Antibody variants against a Fis family transcriptional regulator

The target is a Fis family transcriptional regulator from Burkholderiaceae, or possibly one domain of it. The site is a largely helical surface with an adjoining loop, and the binder is an antibody Fv.

Target sequence: MRRTPLSREQLLPIAPGKARTLSLKSHLALAALRQGHGNEDLASELLKTLYLTFFANEAEKRNGLFETFLAAELALKACIHHAVTADEWRLDPSHCEVIEAVLRAYDAQLASRSSFIMHLSG

Starting Fv: VH: QVQLVQSGAEVKKPGASVKVSCKASGYTFTDFLTHWVRQAPGQGLEWMGYIKPSKGTAKYNEKFRGKATMTSDTSASTAYMELSSLRSDDTAVYYCARTLRDSRGFGYWGQGTTVTVSS VL: DIVMTQSPSTLSASVGDRVTITCKASQDVDFALAWYQQKPGKAPKLLISDADTLQSGVPSRFSGSGSGTEFTLTISSLQPDDFATYFCQQGWHRPFTFGQGTKLEIK

Co-folded model of the target and the binder:
């Protein structure tokens, strides 16, 4: 399965307020799926975030995320494929753990991008 | 063994309503969504939405929001779709369908209900 | 909405021919792609689910492949029973959408 390479906008610095909003959105989506209160839109947004996180990590040539990303991708896709039977959007706890690990990397990427903006003013 | 049996053909005038039924057998009705798909004469297939029988809630293709109302009677293992304010372009065959478990394929289809709207 | 585009729209072929029908999605639909056969006056019949999973009772001359945005249905050696209309359908994101159909006709 192939994804479009990151756009230039996706690598630019972001305001700290936007970074917090993006982080909160992602963690709330995961929380909803954990509790069985997710939906198609939340799952789709979360999957997009996983891909953004992975490709940003690859663009920075960082090691150690590939297996975690693959596990998280498979976990979220299993949830999406399962949901079609009865519109039930739930992740197993072990699946939530691997997705959360990728979101921690996403949070670090967001912090780096917003920290750059703060330092520019100094 | 899984079977979906629909109500018979309907001929209606513009402005009327019609309610199509889909009786399920051979499986636990509340474990699966019941989907509705339409096919206008000589046309392709359009997904209209589904009913979640365990909660009595529906999700609609936005194109059919306000036109279609999907409900169910769990004690009768029957899904219903009502079409309101019928127009001639509502003339179609309407199918109920169910997916395979944990698959996006519609493995089970009703025989179809022809709704004809004419003056 | 995810647009499903089939090619060709009409295909003329002879018994024994190998036939390939292509389905392209406007967005990534993962493996959530089904193929149906429909004959006049009948409900669609599921041939392939999840891109490549052949359904019980469907002859092994039918096969599916692809993922993401491009999918194919192949009939390795056409039989008289195979002349019908074929539809692909994505079930990844609502509204679920069908291709426009491919009418397979006897040459």
């Amino acid at each position: 399965m192939r994804r479009t390479p990151l756009s230039r906008e996706q690598l630019l610095p972001i305001a700290p307020g936007k970074a917090r909003t993006l982080s909160l959105k992602s963690h709330l989506a995961l929380a909803a799926l954990r509790q069985g209160h997710g939906n198609e839109d939340l799952a789709s947004e979360l999957l997009k975030t996983l891909y953004l996180t992975f490709f940003a990590n690859e663009a920075e040539k960082r090691n150690g995320l590939f297996e975690t990303f693959l596990a998280a991708e498979l976990a979220l896709k299993a949830c999406i494929h399962h949901a079609v039977t009865a519109d039930e959007w739930r992740l197993d706890p072990s699946h939530c753990e691997v997705i959360e690990a990728v979101l921690r990397a996403y949070d670090a990427q967001l912090a780096s991008r917003s920290s750059f903006i703060m330092h520019l003013s100094g | 063994q899984v079977q979906l049996v629909q109500s018979g053909a309907e001929v209606k005038k513009p402005g009327a309503s019609v309610k199509v039924s889909c009786k399920a057998s051979g499986y636990t009705f509340t474990d699966f969504l019941t989907h509705w798909v339409r096919q206008a004469p000589g046309q392709g297939l359009e997904w209209m939405g589904y009913i979640k029988p365990s909660k009595g809630t529906a999700k609609y293709n936005e194109k059919f929001r306000g036109k279609a109302t999907m409900t169910s009677d769990t004690s009768a293992s029957t899904a219903y779709m009502e079409l309101s304010s019928l127009r001639s372009d509502d003339t179609a065959v309407y199918y109920c369908a169910r997916t395979l478990r944990d698959s996006r394929g519609f493995g089970y289809w009703g025989q179809g209900t022809t709704v004809t709207v004419s003056s | 909405d995810i647009v499903m585009t089939q090619s060709p729209s009409t295909l003329s072929a002879s018994v024994g021919d190998r036939v390939t029908i292509t389905c392209k999605a406007s967005q990534d639909v993962d493996f959530a792609l089904a193929w149906y056969q429909q004959k006049p006056g009948k409900a669609p019949k599921l041939l392939i689910s999840d891109a490549d999973t052949l359904q019980s009772g469907v002859p092994s001359r039918f096969s599916g492949s692809g993922s993401g945005t491009e999918f194919t249905l192949t009939i390795s050696s056409l039989q008289p029973d195979d002349f019908a209309t074929y539809f692909c359908q994505q079930g990844w994101h609502r509204p679920f959408t069908f291709g426009q159909g491919t009418k397979l006709e006897i040459k």

Numbering runs sequentially along each chain and follows no antibody scheme. All structures and outcomes here are predicted, not measured. Each round compares a variant with the reference, the best design so far.

In round 1, heavy-chain p.Arg104Phe, in CDR-H3, ranks higher than the starting Fv. Arginine lies against target Ile80 and Val84 and hydrogen-bonds to the Ile80 backbone. Phenylalanine gives up that bond but touches both residues and target His81 as well. Although neighbouring contacts also shift, a nonpolar ring probably suits this mostly hydrophobic patch better than a charge does. The substitution is kept.

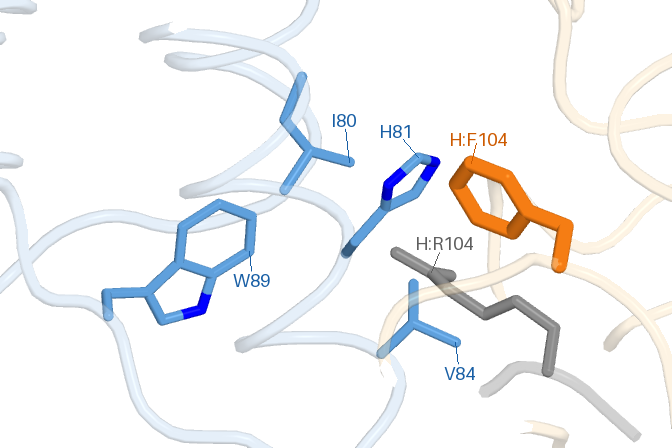
Heavy-chain p.Arg104Phe, with the old side chain gray, the new one orange, and target Ile80, His81, Val84 and Trp89 blue. In every panel, a dashed line is a polar contact in that particular model; some don't hold up in repeat predictions, and the text doesn't count them.

Round 2 makes light-chain p.Asp30Phe in CDR-L1, and the variant ranks higher. In the reference, aspartate contacts only target Leu47, whereas phenylalanine also reaches Arg3, Ser44 and Lys48. Light-chain Trp92 gains a hydrogen bond to target Ser44. The ring plausibly covers more of the leucine and the aliphatic stems of the basic residues. This variant becomes the reference.

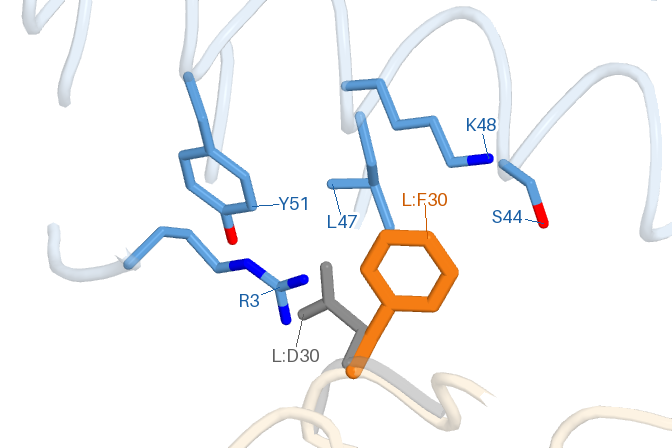
Light-chain p.Asp30Phe with target Arg3, Ser44, Leu47, Lys48 and Tyr51.

Heavy-chain p.Phe104Tyr, in round 3, ranks about level with the reference. Tyrosine meets the same target residues, Ile80, His81 and Val84, and its hydroxyl adds no hydrogen bond to the target. Phenylalanine stays.

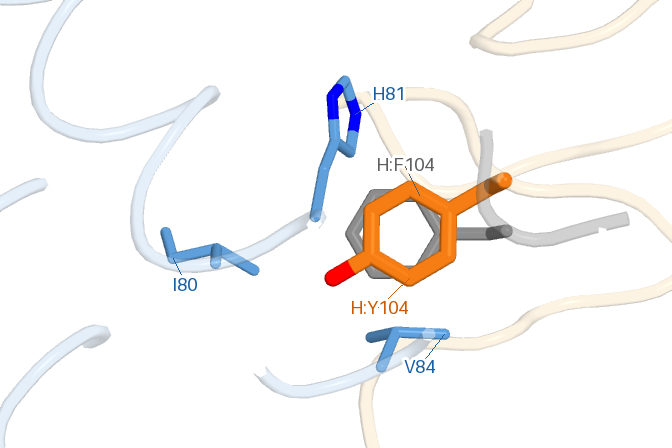
Heavy-chain p.Phe104Tyr with target Ile80, His81 and Val84.

With light-chain p.Phe30Pro, round 4 ranks lower. Proline retains target Leu47 but loses Arg3, Ser44 and Lys48. The salt bridge from light-chain Asp28 to target Arg3 also goes, as does some packing by heavy-chain Phe104. Shorter reach is a likely cause, perhaps compounded by proline's constrained backbone. The substitution is dropped.

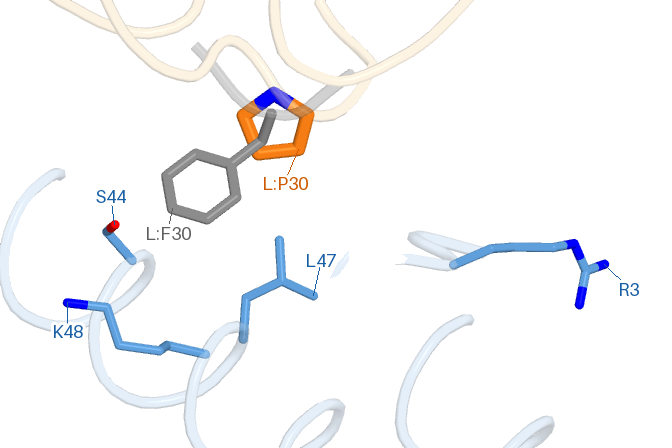
Light-chain p.Phe30Pro with target Arg3, Ser44, Leu47 and Lys48.

In round 5, light-chain p.Gly91Leu, in CDR-L3, ranks higher. Both residues only graze target Val84, and the sole gain is packing between light-chain His93 and target Glu40. Leucine may steady the loop by replacing a flexible glycine, but its own target contacts do not explain the result. It is carried forward with the two phenylalanines.

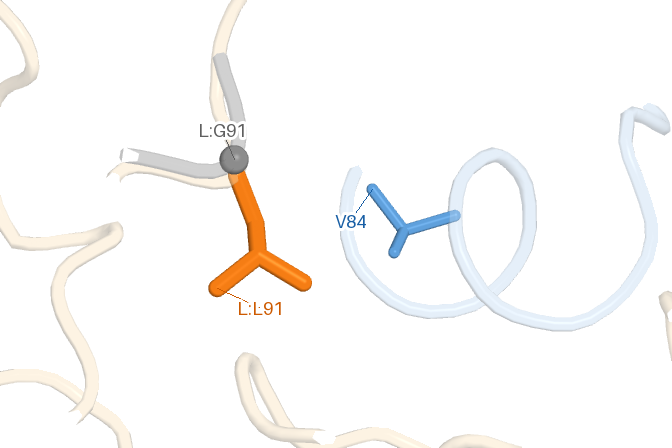
Light-chain p.Gly91Leu beside target Val84.

Round 6, heavy-chain p.Phe104Arg, restores the starting residue and ranks lower. Arginine contacts target Ile80, His81 and Val84 and recovers its bond to the Ile80 backbone. Nearby, however, heavy-chain Asp102 loses its packing against target His81 and a backbone hydrogen bond to Thr85. As in round 1, the patch appears to prefer a nonpolar ring, and phenylalanine is retained.

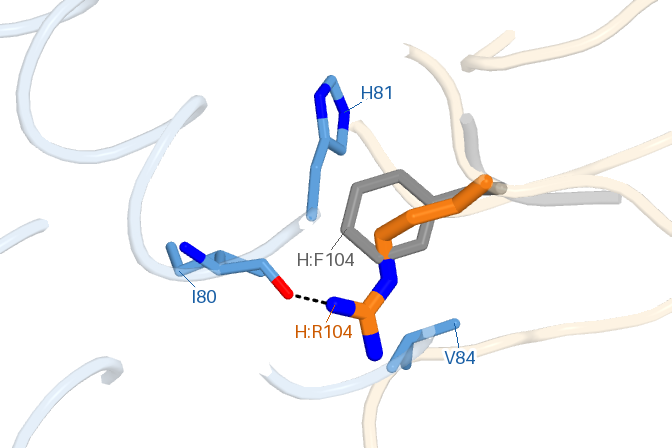
Heavy-chain p.Phe104Arg with target Ile80, His81 and Val84.

Round 7 brings heavy-chain p.Thr99Leu in CDR-H3, which ranks lower. Threonine only brushes target Val84 and Thr85, while leucine rests against Val84. Heavy-chain Asp102 loses the same interactions as in round 6, suggesting that the added bulk disturbs the loop more than the new packing repays. The reference keeps threonine.

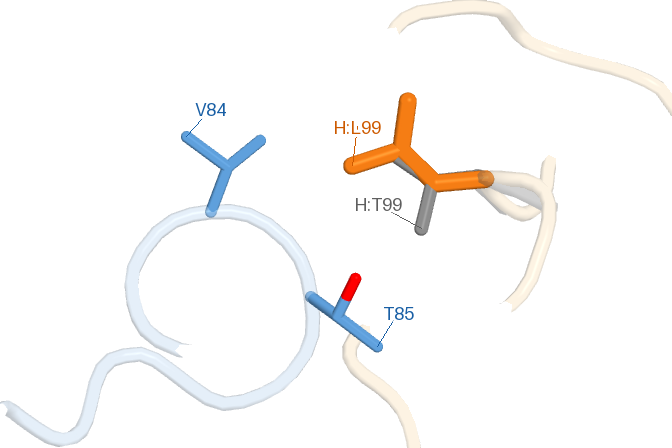
Heavy-chain p.Thr99Leu with target Val84 and Thr85.

In round 8, heavy-chain p.Leu33Tyr, in CDR-H1, ranks far lower. Leucine fits against target Thr85, Ala86 and Asp87 and shares a main-chain hydrogen bond with Thr85. The tyrosine variant yields no reliable model of the complex, so its contacts cannot be read. One possibility is that the larger ring prevents the two backbones from meeting. Leucine remains.

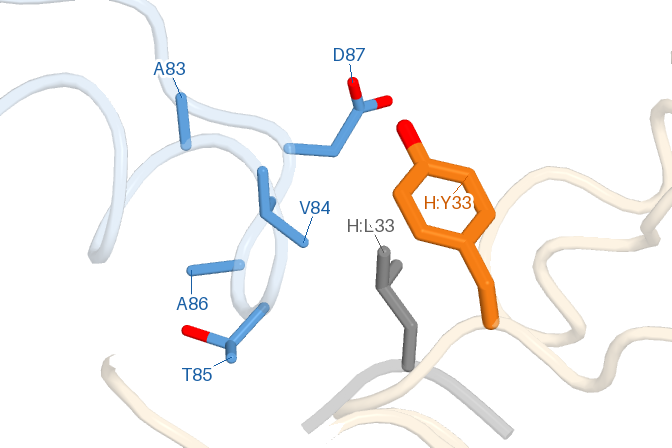
Heavy-chain p.Leu33Tyr with target Ala83, Val84, Thr85, Ala86 and Asp87.

Heavy-chain p.His35Leu, also in CDR-H1, ranks lower in round 9. Histidine scarcely reaches target Val84, and leucine makes no consistent target contact. Some contacts form elsewhere, but target Thr85 loses its packing with heavy-chain Phe32 and its main-chain bond to heavy-chain Leu33. The salt bridge from heavy-chain Lys52 to target Glu88 also disappears. Histidine, which is kept, may help position these neighbours.

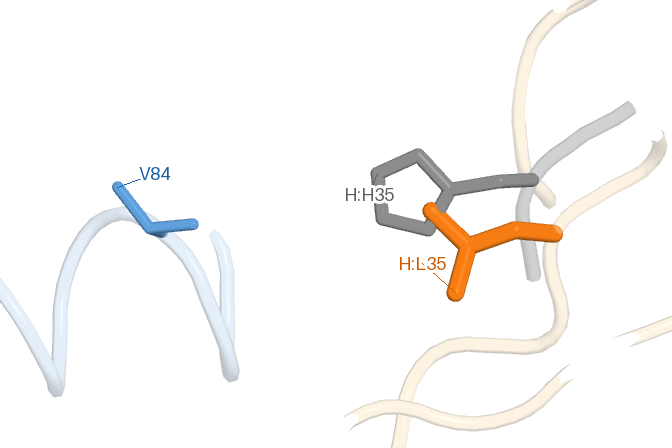
Heavy-chain p.His35Leu with target Val84.

Round 10 introduces light-chain p.Phe30Val, and the design ranks lower. Phenylalanine in the present reference spans target Ser44, Leu47, Lys48 and Tyr51, but valine reaches only Leu47. Light-chain Asp28, Ser67 and Trp92 also lose polar links to target Arg3, Arg2 and Ser44, respectively. Taken with aspartate and proline, valine suggests that this position needs breadth and that hydrophobicity alone falls short. The reference is unchanged.

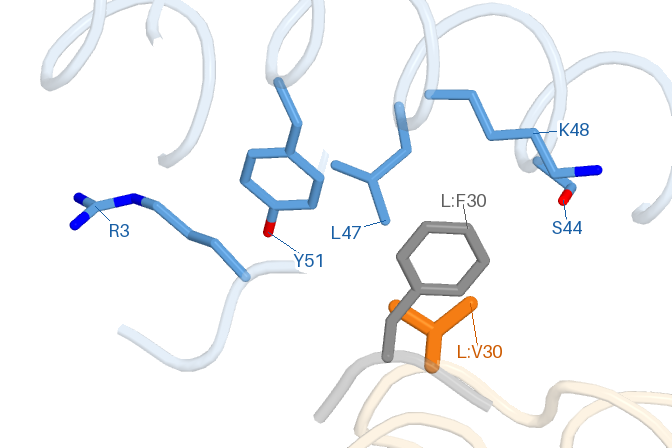
Light-chain p.Phe30Val with target Arg3, Ser44, Leu47, Lys48 and Tyr51.

In round 11, light-chain p.Phe31Asn, in CDR-L1, ranks about the same. Phenylalanine leans on target Lys77, which asparagine hardly touches, and light-chain Arg94 gains a backbone hydrogen bond to target Glu40. Either this ring contributes little or the new bond offsets its loss. The substitution is not adopted.

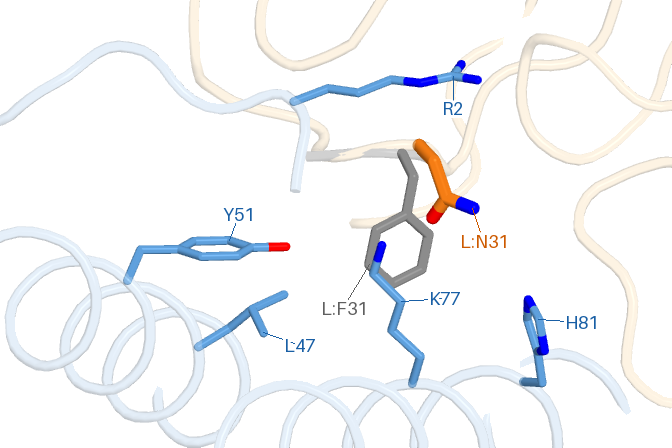
Light-chain p.Phe31Asn with target Arg2, Leu47, Tyr51, Lys77 and His81.

Light-chain p.Asp52Tyr, in CDR-L2, leaves the ranking essentially unchanged in round 12. Tyrosine turns a glancing contact with target Arg2 into packing. That arginine lies in a loop at the amino terminus, where mobility may limit the value of the contact. Aspartate stays.

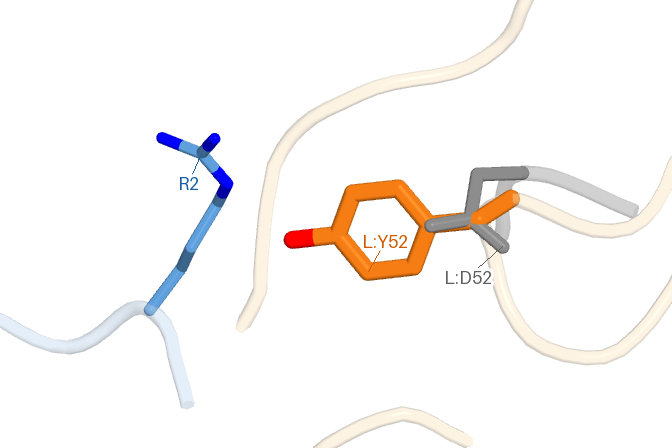
Light-chain p.Asp52Tyr beside target Arg2.

Round 13, heavy-chain p.Ser54Lys in CDR-H2, ranks on a par with the reference. Serine barely reaches target Glu88, whereas lysine forms a salt bridge with it. The pair may add little because burying charges costs solvation, and heavy-chain Lys52 already engages that glutamate in the reference. Serine is retained.

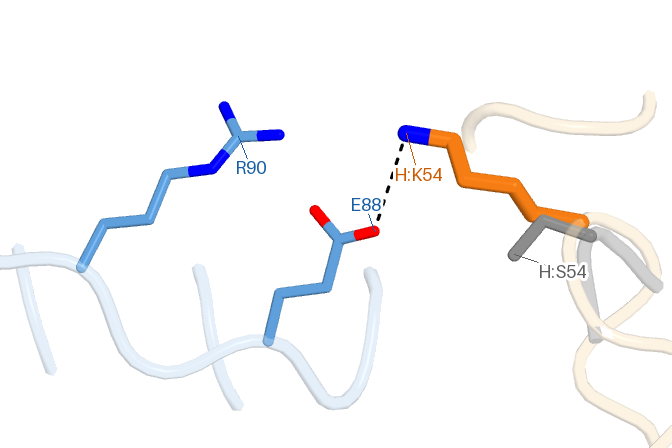
Heavy-chain p.Ser54Lys with target Glu88 and Arg90.

Round 14 repeats heavy-chain p.Phe104Tyr, now with light-chain Leu91 present, and it ranks lower. The ring still contacts target Ile80, His81 and Val84, and heavy-chain Lys52 gains packing against target Glu88. Heavy-chain Asp102, however, loses the interactions with target His81 and Thr85 that it lost in rounds 6 and 7. The hydroxyl tolerated in round 3 may be harder to accommodate in this background. The substitution is set aside.

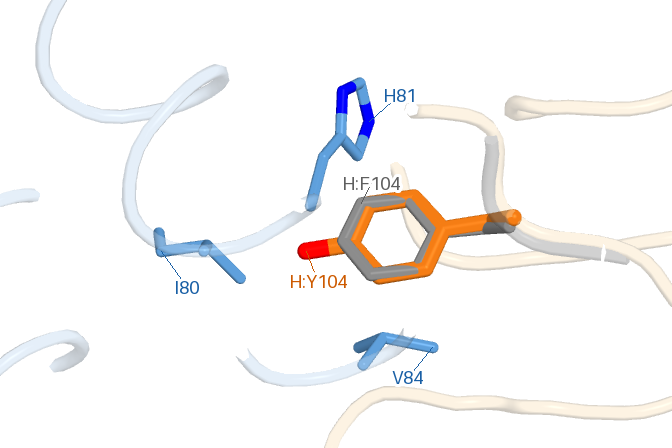
Heavy-chain p.Phe104Tyr beside target Ile80, His81 and Val84.

The best design overall is the round 5 variant, which carries heavy-chain p.Arg104Phe and light-chain p.Asp30Phe + p.Gly91Leu. It ranks far higher than the starting Fv, and its interface is predicted with moderate confidence.

Final Fv: VH: QVQLVQSGAEVKKPGASVKVSCKASGYTFTDFLTHWVRQAPGQGLEWMGYIKPSKGTAKYNEKFRGKATMTSDTSASTAYMELSSLRSDDTAVYYCARTLRDSFGFGYWGQGTTVTVSS VL: DIVMTQSPSTLSASVGDRVTITCKASQDVFFALAWYQQKPGKAPKLLISDADTLQSGVPSRFSGSGSGTEFTLTISSLQPDDFATYFCQQLWHRPFTFGQGTKLEIK

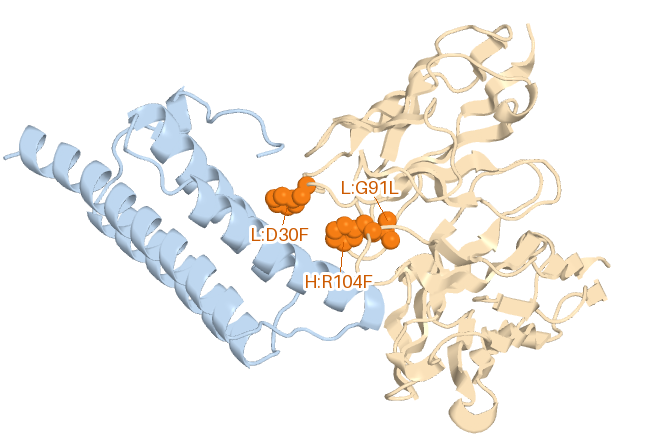
The whole final complex, with the target pale blue, the binder pale orange, and the side chains that differ from the start as orange spheres.

Against this target, the predictions favor two nonpolar aromatic rings on the helices: heavy-chain Phe104 against target Ile80, His81 and Val84, and light-chain Phe30 across target Ser44, Leu47, Lys48 and Tyr51. They also favor leucine over glycine at light-chain position 91, next to light-chain Trp92, which touches both patches. Heavy-chain Leu33 meets the backbone of target Thr85, apparently supported by heavy-chain His35. Complementary charges surround this core in the model, though their individual value is untested. Heavy-chain Lys52 and Lys59 pair with target Glu88 and Asp87, and light-chain Asp28, Asp50 and Arg94 pair with target Arg3, Lys77 and Glu40.

In the heavy chain, the predictions argue most strongly against tyrosine at position 33, and also against leucine at 35 or 99 and arginine at 104, where tyrosine is at best neutral. In the light chain, they disfavor short side chains at position 30. Extra contacts with target Arg2 or Glu88 bring no clear predicted gain. The favored design covers the hydrophobic patches while preserving the backbone hydrogen bonds around target Thr85.